Student: The target is methylated-DNA--protein-cysteine methyltransferase: MFAEMNSPIGKIRIYACDKGIIRICIGQTPPLKISYAPSSSRAKTLLEGALKELSEYFAGERCEFTVPVNPQGTDFELKVWNAVKRIPYGETRTYKDIAAEIGSPRAFRAVGNALSRNPVPILIPCHRVVRSNGKLGGYTAGIKVKKYLLELEEKYKEKCKKRGTR

The starting minibinder is: QNEEENEEERIMKLIELENQIRYYRNQIYDYENDPDVDEEDKEFVAEIRKKLRKAIELYRALAARQ

This is the structural model for those sequences.
């Protein structure tokens, strides 16, 4: 089951199953006839929640997502993506920071590979991972989108703190 | 039906490879426009170029299947 929305970064397609959001496609939309997730009332509810929360995020009105994610990956990939999910809105971490957090401090290049395979961008905020020298590094939807997301979060981070969102 | 599930899986893999290709190209550009790269960075860029070539090869092979 999937839903679509327009956004400042292009068209977004969101896929869900009963356990959570399983994929977000930015600027890439598979043919409409293809269904990735089974139809269910829980998956519909999750998609409606994701659409609402993403709309609020792009409007600068939301800094934390409550909709669950259910990405598939290797044990290493899941460790990386979980560490990335802990990066607060409006903050960044380096590839080395993530590698150290997951107990593999020399594996910062492998962290980059794991981020290249992030199936649920934005909700798993890999745009918040940058190089140690301040350069942006890579992003699955391209560097223009990464810059946009970082600038959006910088613009609204003080407003989010005053709302008490965590 | 199994044929539609296989086609959906193929298309999702193509999207995944396309994302990886964009990611690697961005990394290469970022390093190549960095005046402070050292020999370790140059080795890393060579590794990324190898991964990029592999990803493009896999993308083309998978896209050619009908």
């Amino acid at each position: 089951m999937f839903a679509e929305m327009n956004s400042p970064i292009g068209k977004i397609r969101i896929y869900a199953c009963d356990k959570g959001i399983i994929r977000i496609c930015i600027g890439q939309t598979p043919p409409l006839k293809i269904s990735y997730a089974p139809s269910s009332s829980r998956a519909k509810t999750l998609l409606e929640g994701a659409l609402k929360e993403l709309s609020e995020y792009f409007a600068g009105e939301r800094c934390e997502f409550t909709v669950p994610v259910n990405p598939q990956g290797t044990d290493f990939e899941l460790k990386v993506w979980n560490a990335v999910k802990r990066i607060p809105y409006g903050e960044t971490r380096t590839y080395k920071d993530i590698a150290a957090e997951i107990g593999s401090p020399r594996a910062f290049r492998a962290v980059g590979n794991a981020l290249s395979r992030n199936p649920v961008p934005i909700l798993i905020p890999c745009h918040r991972v940058v190089r140690s020298n301040g350069k942006l590094g890579g992003y699955t939807a391209g560097i223009k989108v990464k810059k946009y997301l970082l600038e959006l979060e910088e613009k609204y981070k003080e407003k989010c703190k005053k709302r008490g969102t965590r | 039906q199994n044929e539609e599930e296989n086609e959906e899986e193929r298309i999702m893999k193509l999207i995944e490879l396309e994302n990886q290709i964009r990611y690697y190209r961005n990394q290469i550009y970022d390093y190549e426009n960095d005046p402070d790269v050292d020999e370790e960075d140059k080795e890393f860029v060579a590794e990324i170029r190898k991964k990029l070539r592999k990803a493009i090869e896999l993308y083309r092979a998978l896209a050619a299947r009908q």

Tutor: Every structure and binding effect here is computed rather than measured.

Student: After the binder swap Asp30Tyr, does predicted binding go down?

Tutor: Yes, it goes down. Asp30 forms a salt bridge with the target's Arg131 and hydrogen-bonds to its Gly137 backbone. The variant has no reliable placement, perhaps because nothing in this design makes up for the lost charge. The start remains our reference.

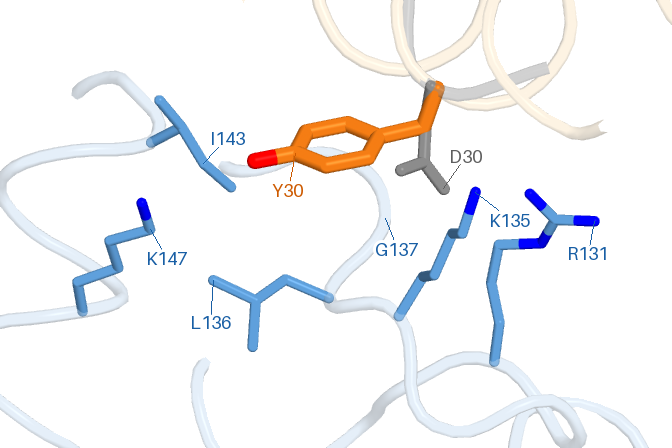
Asp30Tyr near the target's Arg131 and Gly137, with the old side chain gray, the new one orange and target residues blue. These views use one predicted model apiece and draw its polar contacts as dashes; only those that persist from model to model count as bonds in the text.

Student: Do Met12Tyr, Glu18Arg and Phe44Arg together help or harm?

Tutor: They harm predicted binding. Originally Met12 rests against the target's Tyr15 and Tyr36, Glu18 hydrogen-bonds to its Gln28, and Phe44 lies against its Arg109. No dependable complex emerges, and no single swap can be blamed.

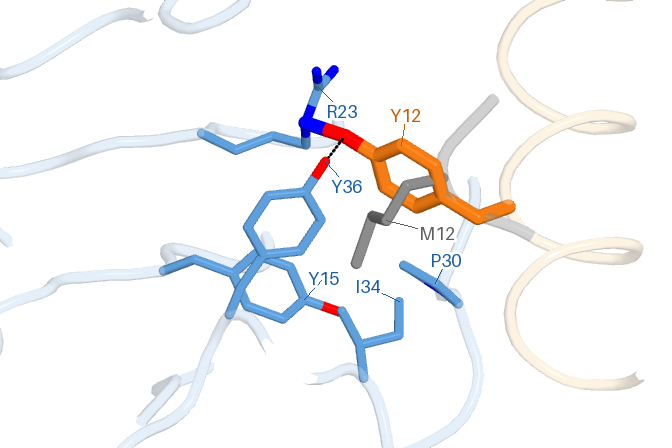
Met12Tyr near the target's Tyr15 and Tyr36.

Student: Is Phe44Trp worth synthesizing for tighter binding?

Tutor: Probably not; predicted binding looks unchanged. Either ring lies against the target's Arg109 from the binder's second helix. Aromatic faces pair well with arginine, and the larger one apparently adds little.

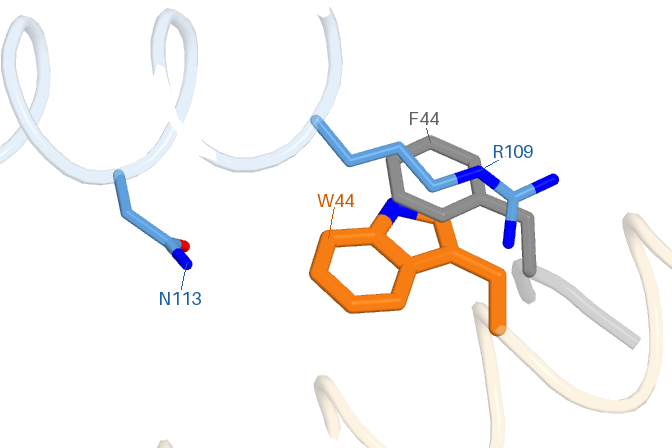
Phe44Trp beside the target's Arg109 and Asn113.

Student: If the binder carried Tyr23Asn, would binding get stronger?

Tutor: No, it is predicted to weaken. Tyr23, in the first helix, nestles among the target's Gly112, Leu115, Ser116 and Gly138 to Thr140, and hydrogen-bonds to its Tyr95. The variant's placement is uncertain; small, polar asparagine probably cannot fill that space.

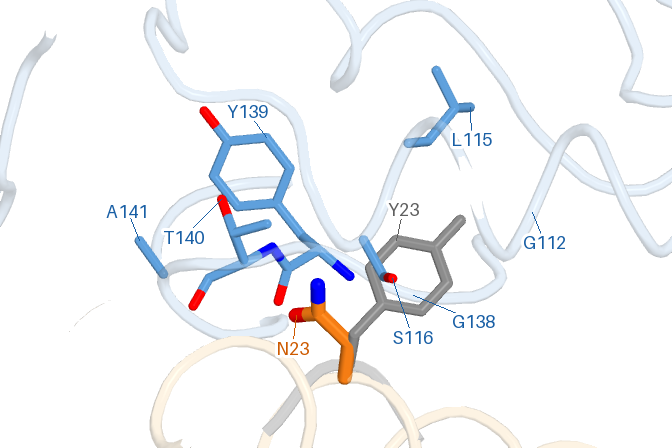
Tyr23Asn laid onto the earlier design's pose, near the target's Leu115 and Tyr139.

Student: Does binding drop after Asp34Tyr?

Tutor: Yes, the prediction drops. From the binder's loop, Asp34 makes a salt bridge with the target's Arg131 and a hydrogen bond to its Asn133. Tyrosine gives no trustworthy complex, suggesting this positively charged patch prefers an acid here.

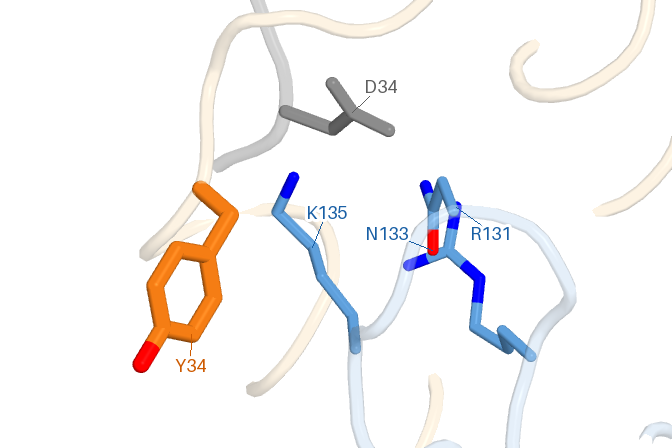
Asp34Tyr near the target's Arg131, Asn133 and Lys135.

Student: Tell me plainly whether Gln20Phe helps or harms.

Tutor: It helps predicted binding greatly and becomes the reference. Gln20 sits against the target's Ser116 and Arg117, whereas phenylalanine only grazes its Asn113. Elsewhere, the binder's Tyr23 and Tyr24 gain hydrogen bonds to the target backbone at Gly112 and Asn113, while its Glu16 loses a salt bridge to the target's Arg117. The benefit may come from the helix settling differently, since the ring itself touches so little.

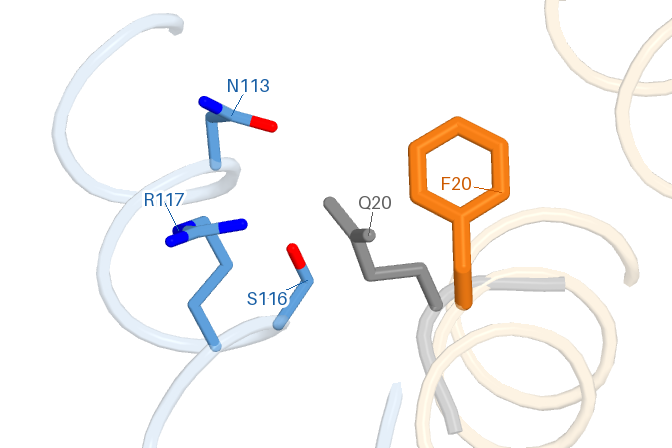
Gln20Phe near the target's Asn113, Ser116 and Arg117.

Student: Would Ile15Glu be worth making?

Tutor: No, it probably binds far worse. Ile15 fits against the target's Cys25, Gln28 and Pro30, and with glutamate the complex is unresolved. Burying a charge on that largely nonpolar surface is likely costly.

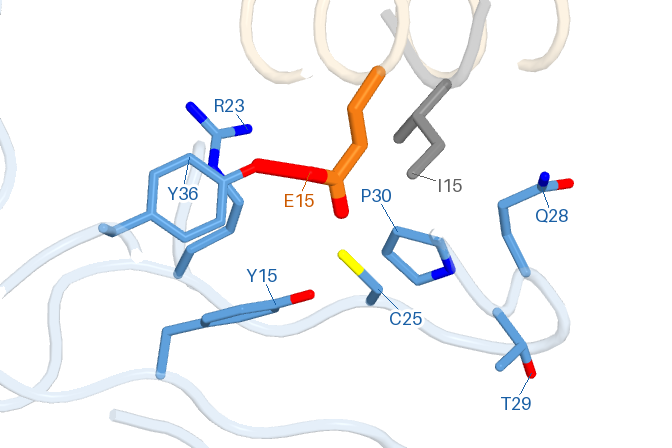
Ile15Glu near the target's Cys25, Gln28 and Pro30.

Student: Would Asn19Gly strengthen binding?

Tutor: No, it is expected to weaken sharply. Asn19 hydrogen-bonds to the target's Gln28 and rests on its Thr140. Glycine has no side chain to do either, which may explain why no convincing placement appears.

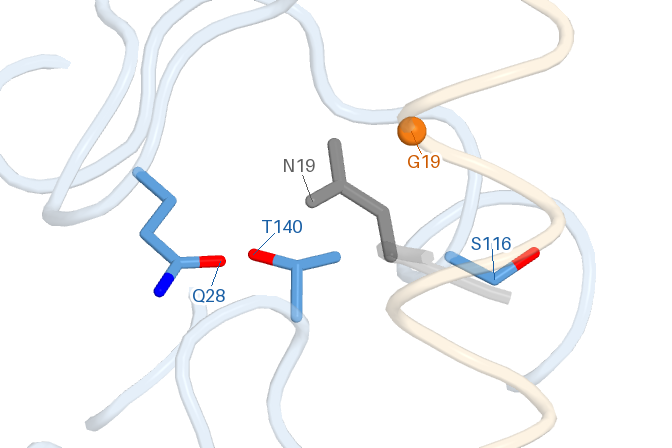
Asn19Gly near the target's Gln28 and Thr140.

Student: With Glu8Tyr, does binding go down?

Tutor: Yes, computed binding falls. Glu8 touches the target's Ile34 and hydrogen-bonds to its Ser35. Tyrosine leans on the target's Tyr36 instead, seemingly a poor trade despite new contacts elsewhere.

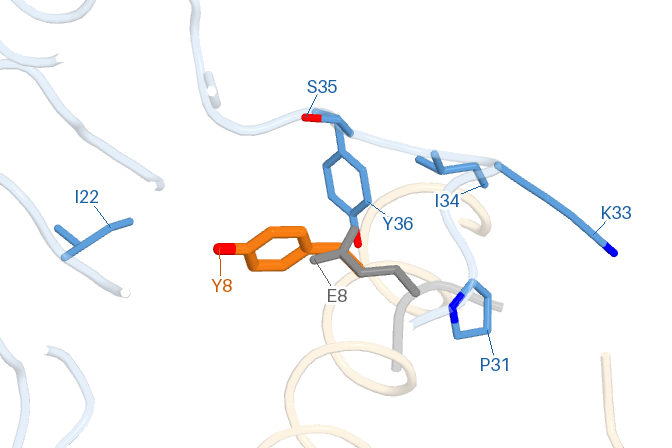
Glu8Tyr near the target's Ile34, Ser35 and Tyr36.

Student: Is Asn19Gln a help or a harm?

Tutor: A harm, in the prediction. Glutamine still touches the target's Thr140, but trades the hydrogen bond with its Gln28 for bonds to its Arg23 and Asn118 backbone. Those contacts don't explain the loss, though asparagine's length may simply fit better.

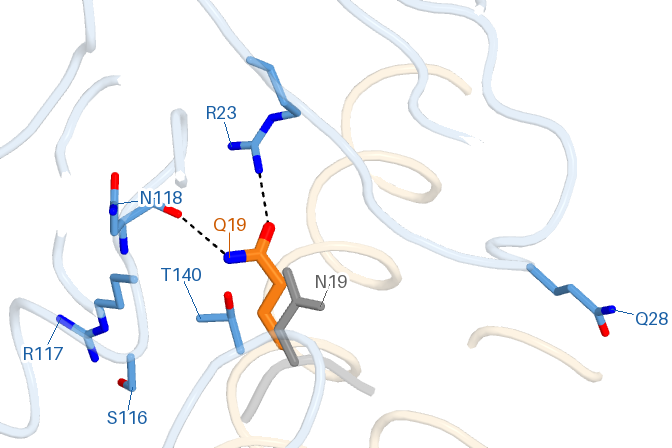
Asn19Gln near the target's Arg23, Gln28, Asn118 and Thr140.

Student: Is a variant with Tyr23Phe, Gln27Glu and Asp30Tyr worth synthesizing?

Tutor: Yes, likely worth it: predicted binding improves, making this the reference. Phe23 keeps tyrosine's packing without its hydrogen bonds. Glu27 retains glutamine's bond to the target's Tyr95, adding a salt bridge to its Arg131 and a bond to its Gly138 backbone. Tyr30 gives up aspartate's bond to the target's Gly137 but extends over its Leu136 and Ile143.

Asp30Tyr hurt on its own earlier. Now Asp30 has no salt bridge left to lose, and Glu27 supplies one, which may explain the difference. Still, the credit belongs to the whole set.

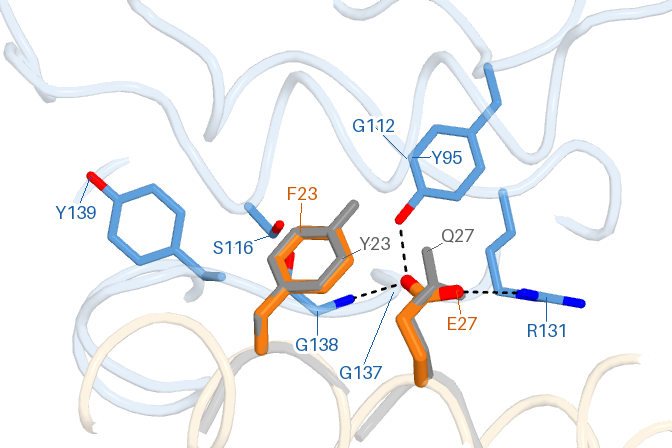
Tyr23Phe and Gln27Glu near the target's Tyr95, Arg131 and Gly138.

Student: If it carried Ile15Glu, Asn19Gly and Phe44Trp, would it bind more strongly?

Tutor: No, predicted binding weakens greatly, with no credible complex. In the reference, Ile15 meets the target's Cys25, Thr29 and Leu32, Asn19 its Thr140, and Phe44 its Arg109. The first two swaps were each damaging alone, so they are the likelier causes.

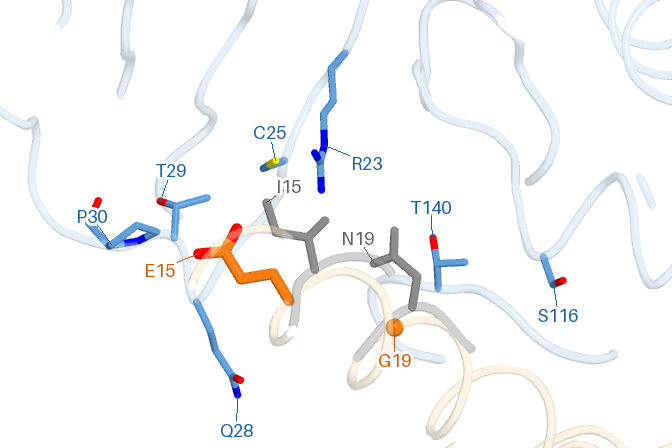
Ile15Glu and Asn19Gly near the target's Cys25 and Thr140.

Student: After Phe23Tyr, Tyr30Phe and Glu40Asp, does binding fall?

Tutor: Yes, steeply in the prediction. Tyr23 regains its hydrogen bonds and Phe30 keeps the same neighbors as tyrosine, but the shorter Asp40 loses glutamate's salt bridge to the target's Arg109. The binder's Glu27 also stops packing against the target's Tyr95. Either loss could matter, and the swaps cannot be separated.

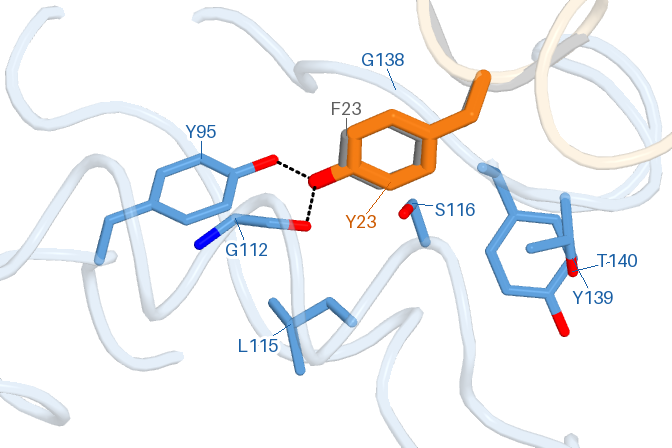
Phe23Tyr near the target's Tyr95 and Gly112.

Student: Does Phe20Arg help or harm?

Tutor: It harms predicted binding badly. Phe20 has no lasting target contact in this reference, while arginine presses against the target's Ser116 and Arg117. Repulsion between the positive charges is a plausible cause.

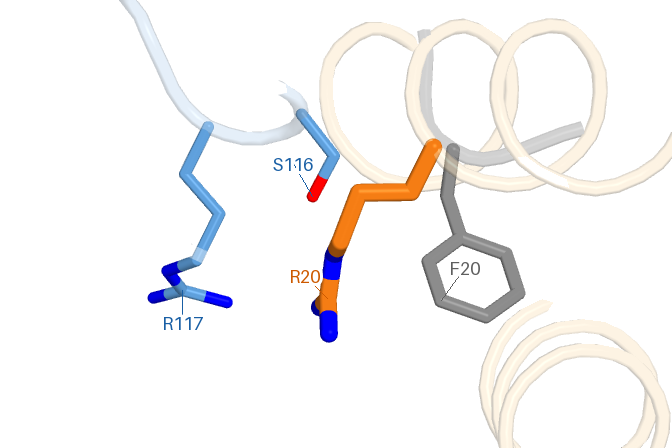
Phe20Arg beside the target's Ser116 and Arg117.

Student: Should I make Glu4Pro for tighter binding?

Tutor: Probably not; computed binding stays about level. Neither residue holds a steady contact with the target, and proline is often tolerated near the start of a helix.

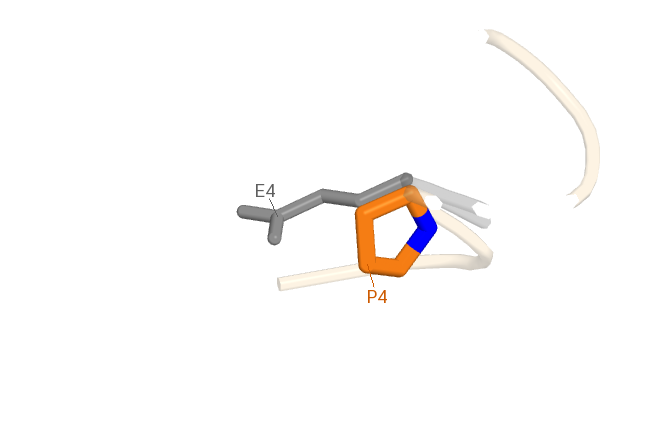
Glu4Pro, with no target residue close enough to draw.

Student: Would Asn19Gly alone strengthen the current reference?

Tutor: No, predicted binding is far weaker. Asparagine's packing on the target's Thr140 dwindles to a graze, and the binder's Met12 and Ile15 lose the target's Leu32. This side chain may help seat the neighboring stretch of helix.

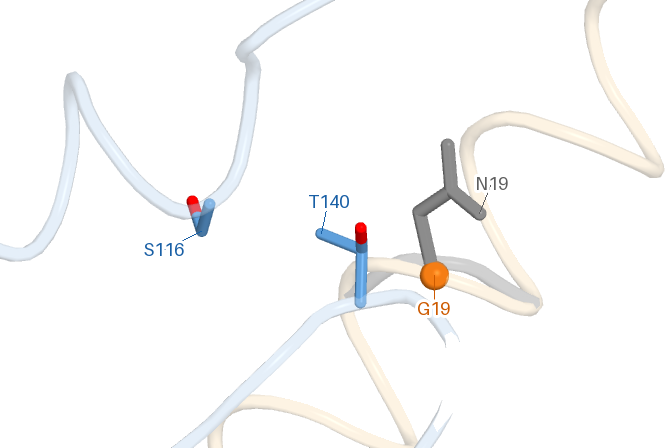
Asn19Gly near the target's Ser116 and Thr140.

Student: And does Glu8Tyr lower this reference's binding?

Tutor: Yes, it is modelled as lower. Glu8 now lies against the target's Lys33, whereas tyrosine meets its Ile34. The binder's Ile11 and Met12 lose the target's Leu32, so the ring may disturb the fit along this loop.

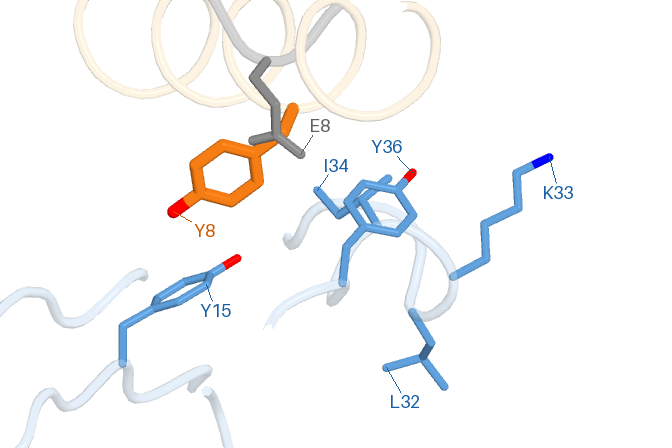
Glu8Tyr near the target's Leu32, Lys33 and Ile34.

Student: Plainly, does Phe44Leu help or harm?

Tutor: It harms predicted binding greatly. Leucine still touches the target's Arg109, though the binder's distant Ile11 and Met12 lose the target's Leu32. Since tryptophan was tolerated, a flat aromatic face against the arginine is probably what counts.

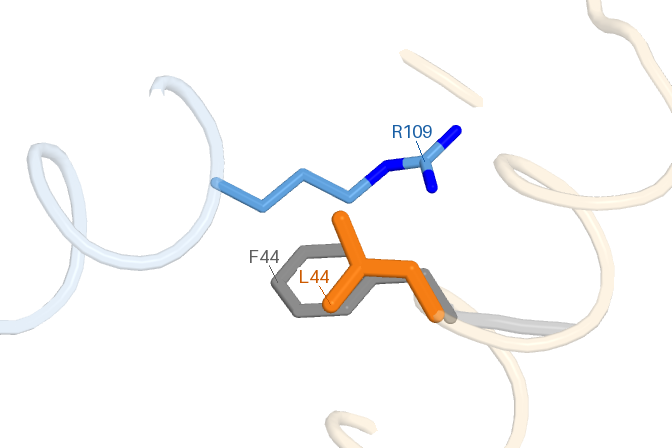
Phe44Leu beside the target's Arg109.

Student: Is Asn26Gly worth synthesizing?

Tutor: Yes, likely worth it; predicted binding improves, and the swap is kept. Asn26 rests on the target's Ile143, while glycine only brushes that residue and the target's Gly137 and Gly138. However, the binder's Phe23 gains a backbone-to-backbone hydrogen bond with the target's Tyr139, its Arg22 bonds to the target's Ile26 backbone, and its Tyr29 reaches Ile143. Removing the side chain may let the helix sit closer to this glycine-rich loop.

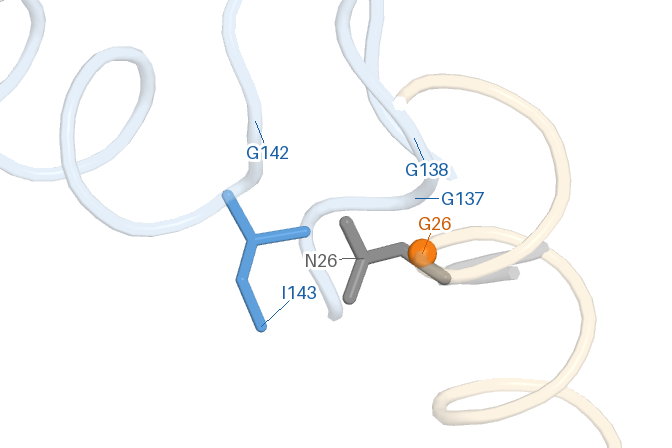
Asn26Gly near the target's Gly137, Gly138 and Ile143.

Student: Which design is best overall?

Tutor: That last one, carrying Gln20Phe, Tyr23Phe, Asn26Gly, Gln27Glu and Asp30Tyr. It is predicted to bind far better than the start, with a confidently modelled interface.

Its sequence is: QNEEENEEERIMKLIELENFIRFYRGEIYYYENDPDVDEEDKEFVAEIRKKLRKAIELYRALAARQ

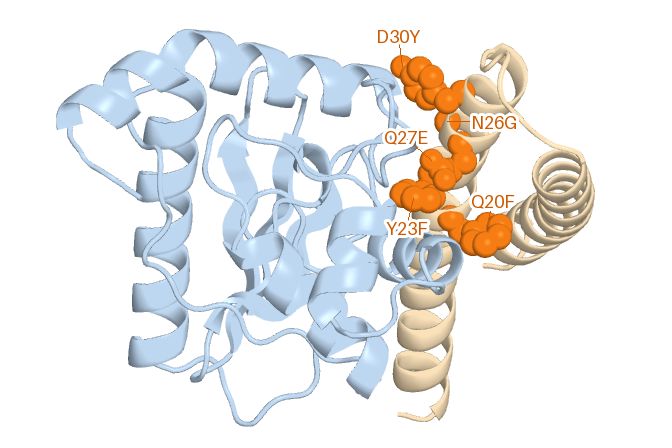
The final complex, target pale blue and binder pale orange, with side chains that differ from the start as orange spheres.

Student: So what does this target want from a binder?

Tutor: The predictions favor a first helix with an aromatic ring at 23, nestled by the target's Leu115 and Tyr139. Around it they favor phenylalanine at 20, asparagine at 19 against the target's Thr140, and glycine at 26 beside its glycine-rich loop. Glu27 and Tyr30, which arrived together with Phe23, engage the target's Tyr95 and its Lys135 to Gly137 stretch, respectively.

Earlier in that helix, they favor nonpolar side chains at 11, 12 and 15 around the target's Leu32, with glutamate at 8 by its Lys33. The target's Arg131 suits an acid at binder position 34, and its Arg109 an aromatic ring at 44 with an acid nearby.

They disfavor glutamate at 15, arginine at 20, glycine or glutamine at 19, asparagine at 23, tyrosine at 8 or 34, and leucine at 44.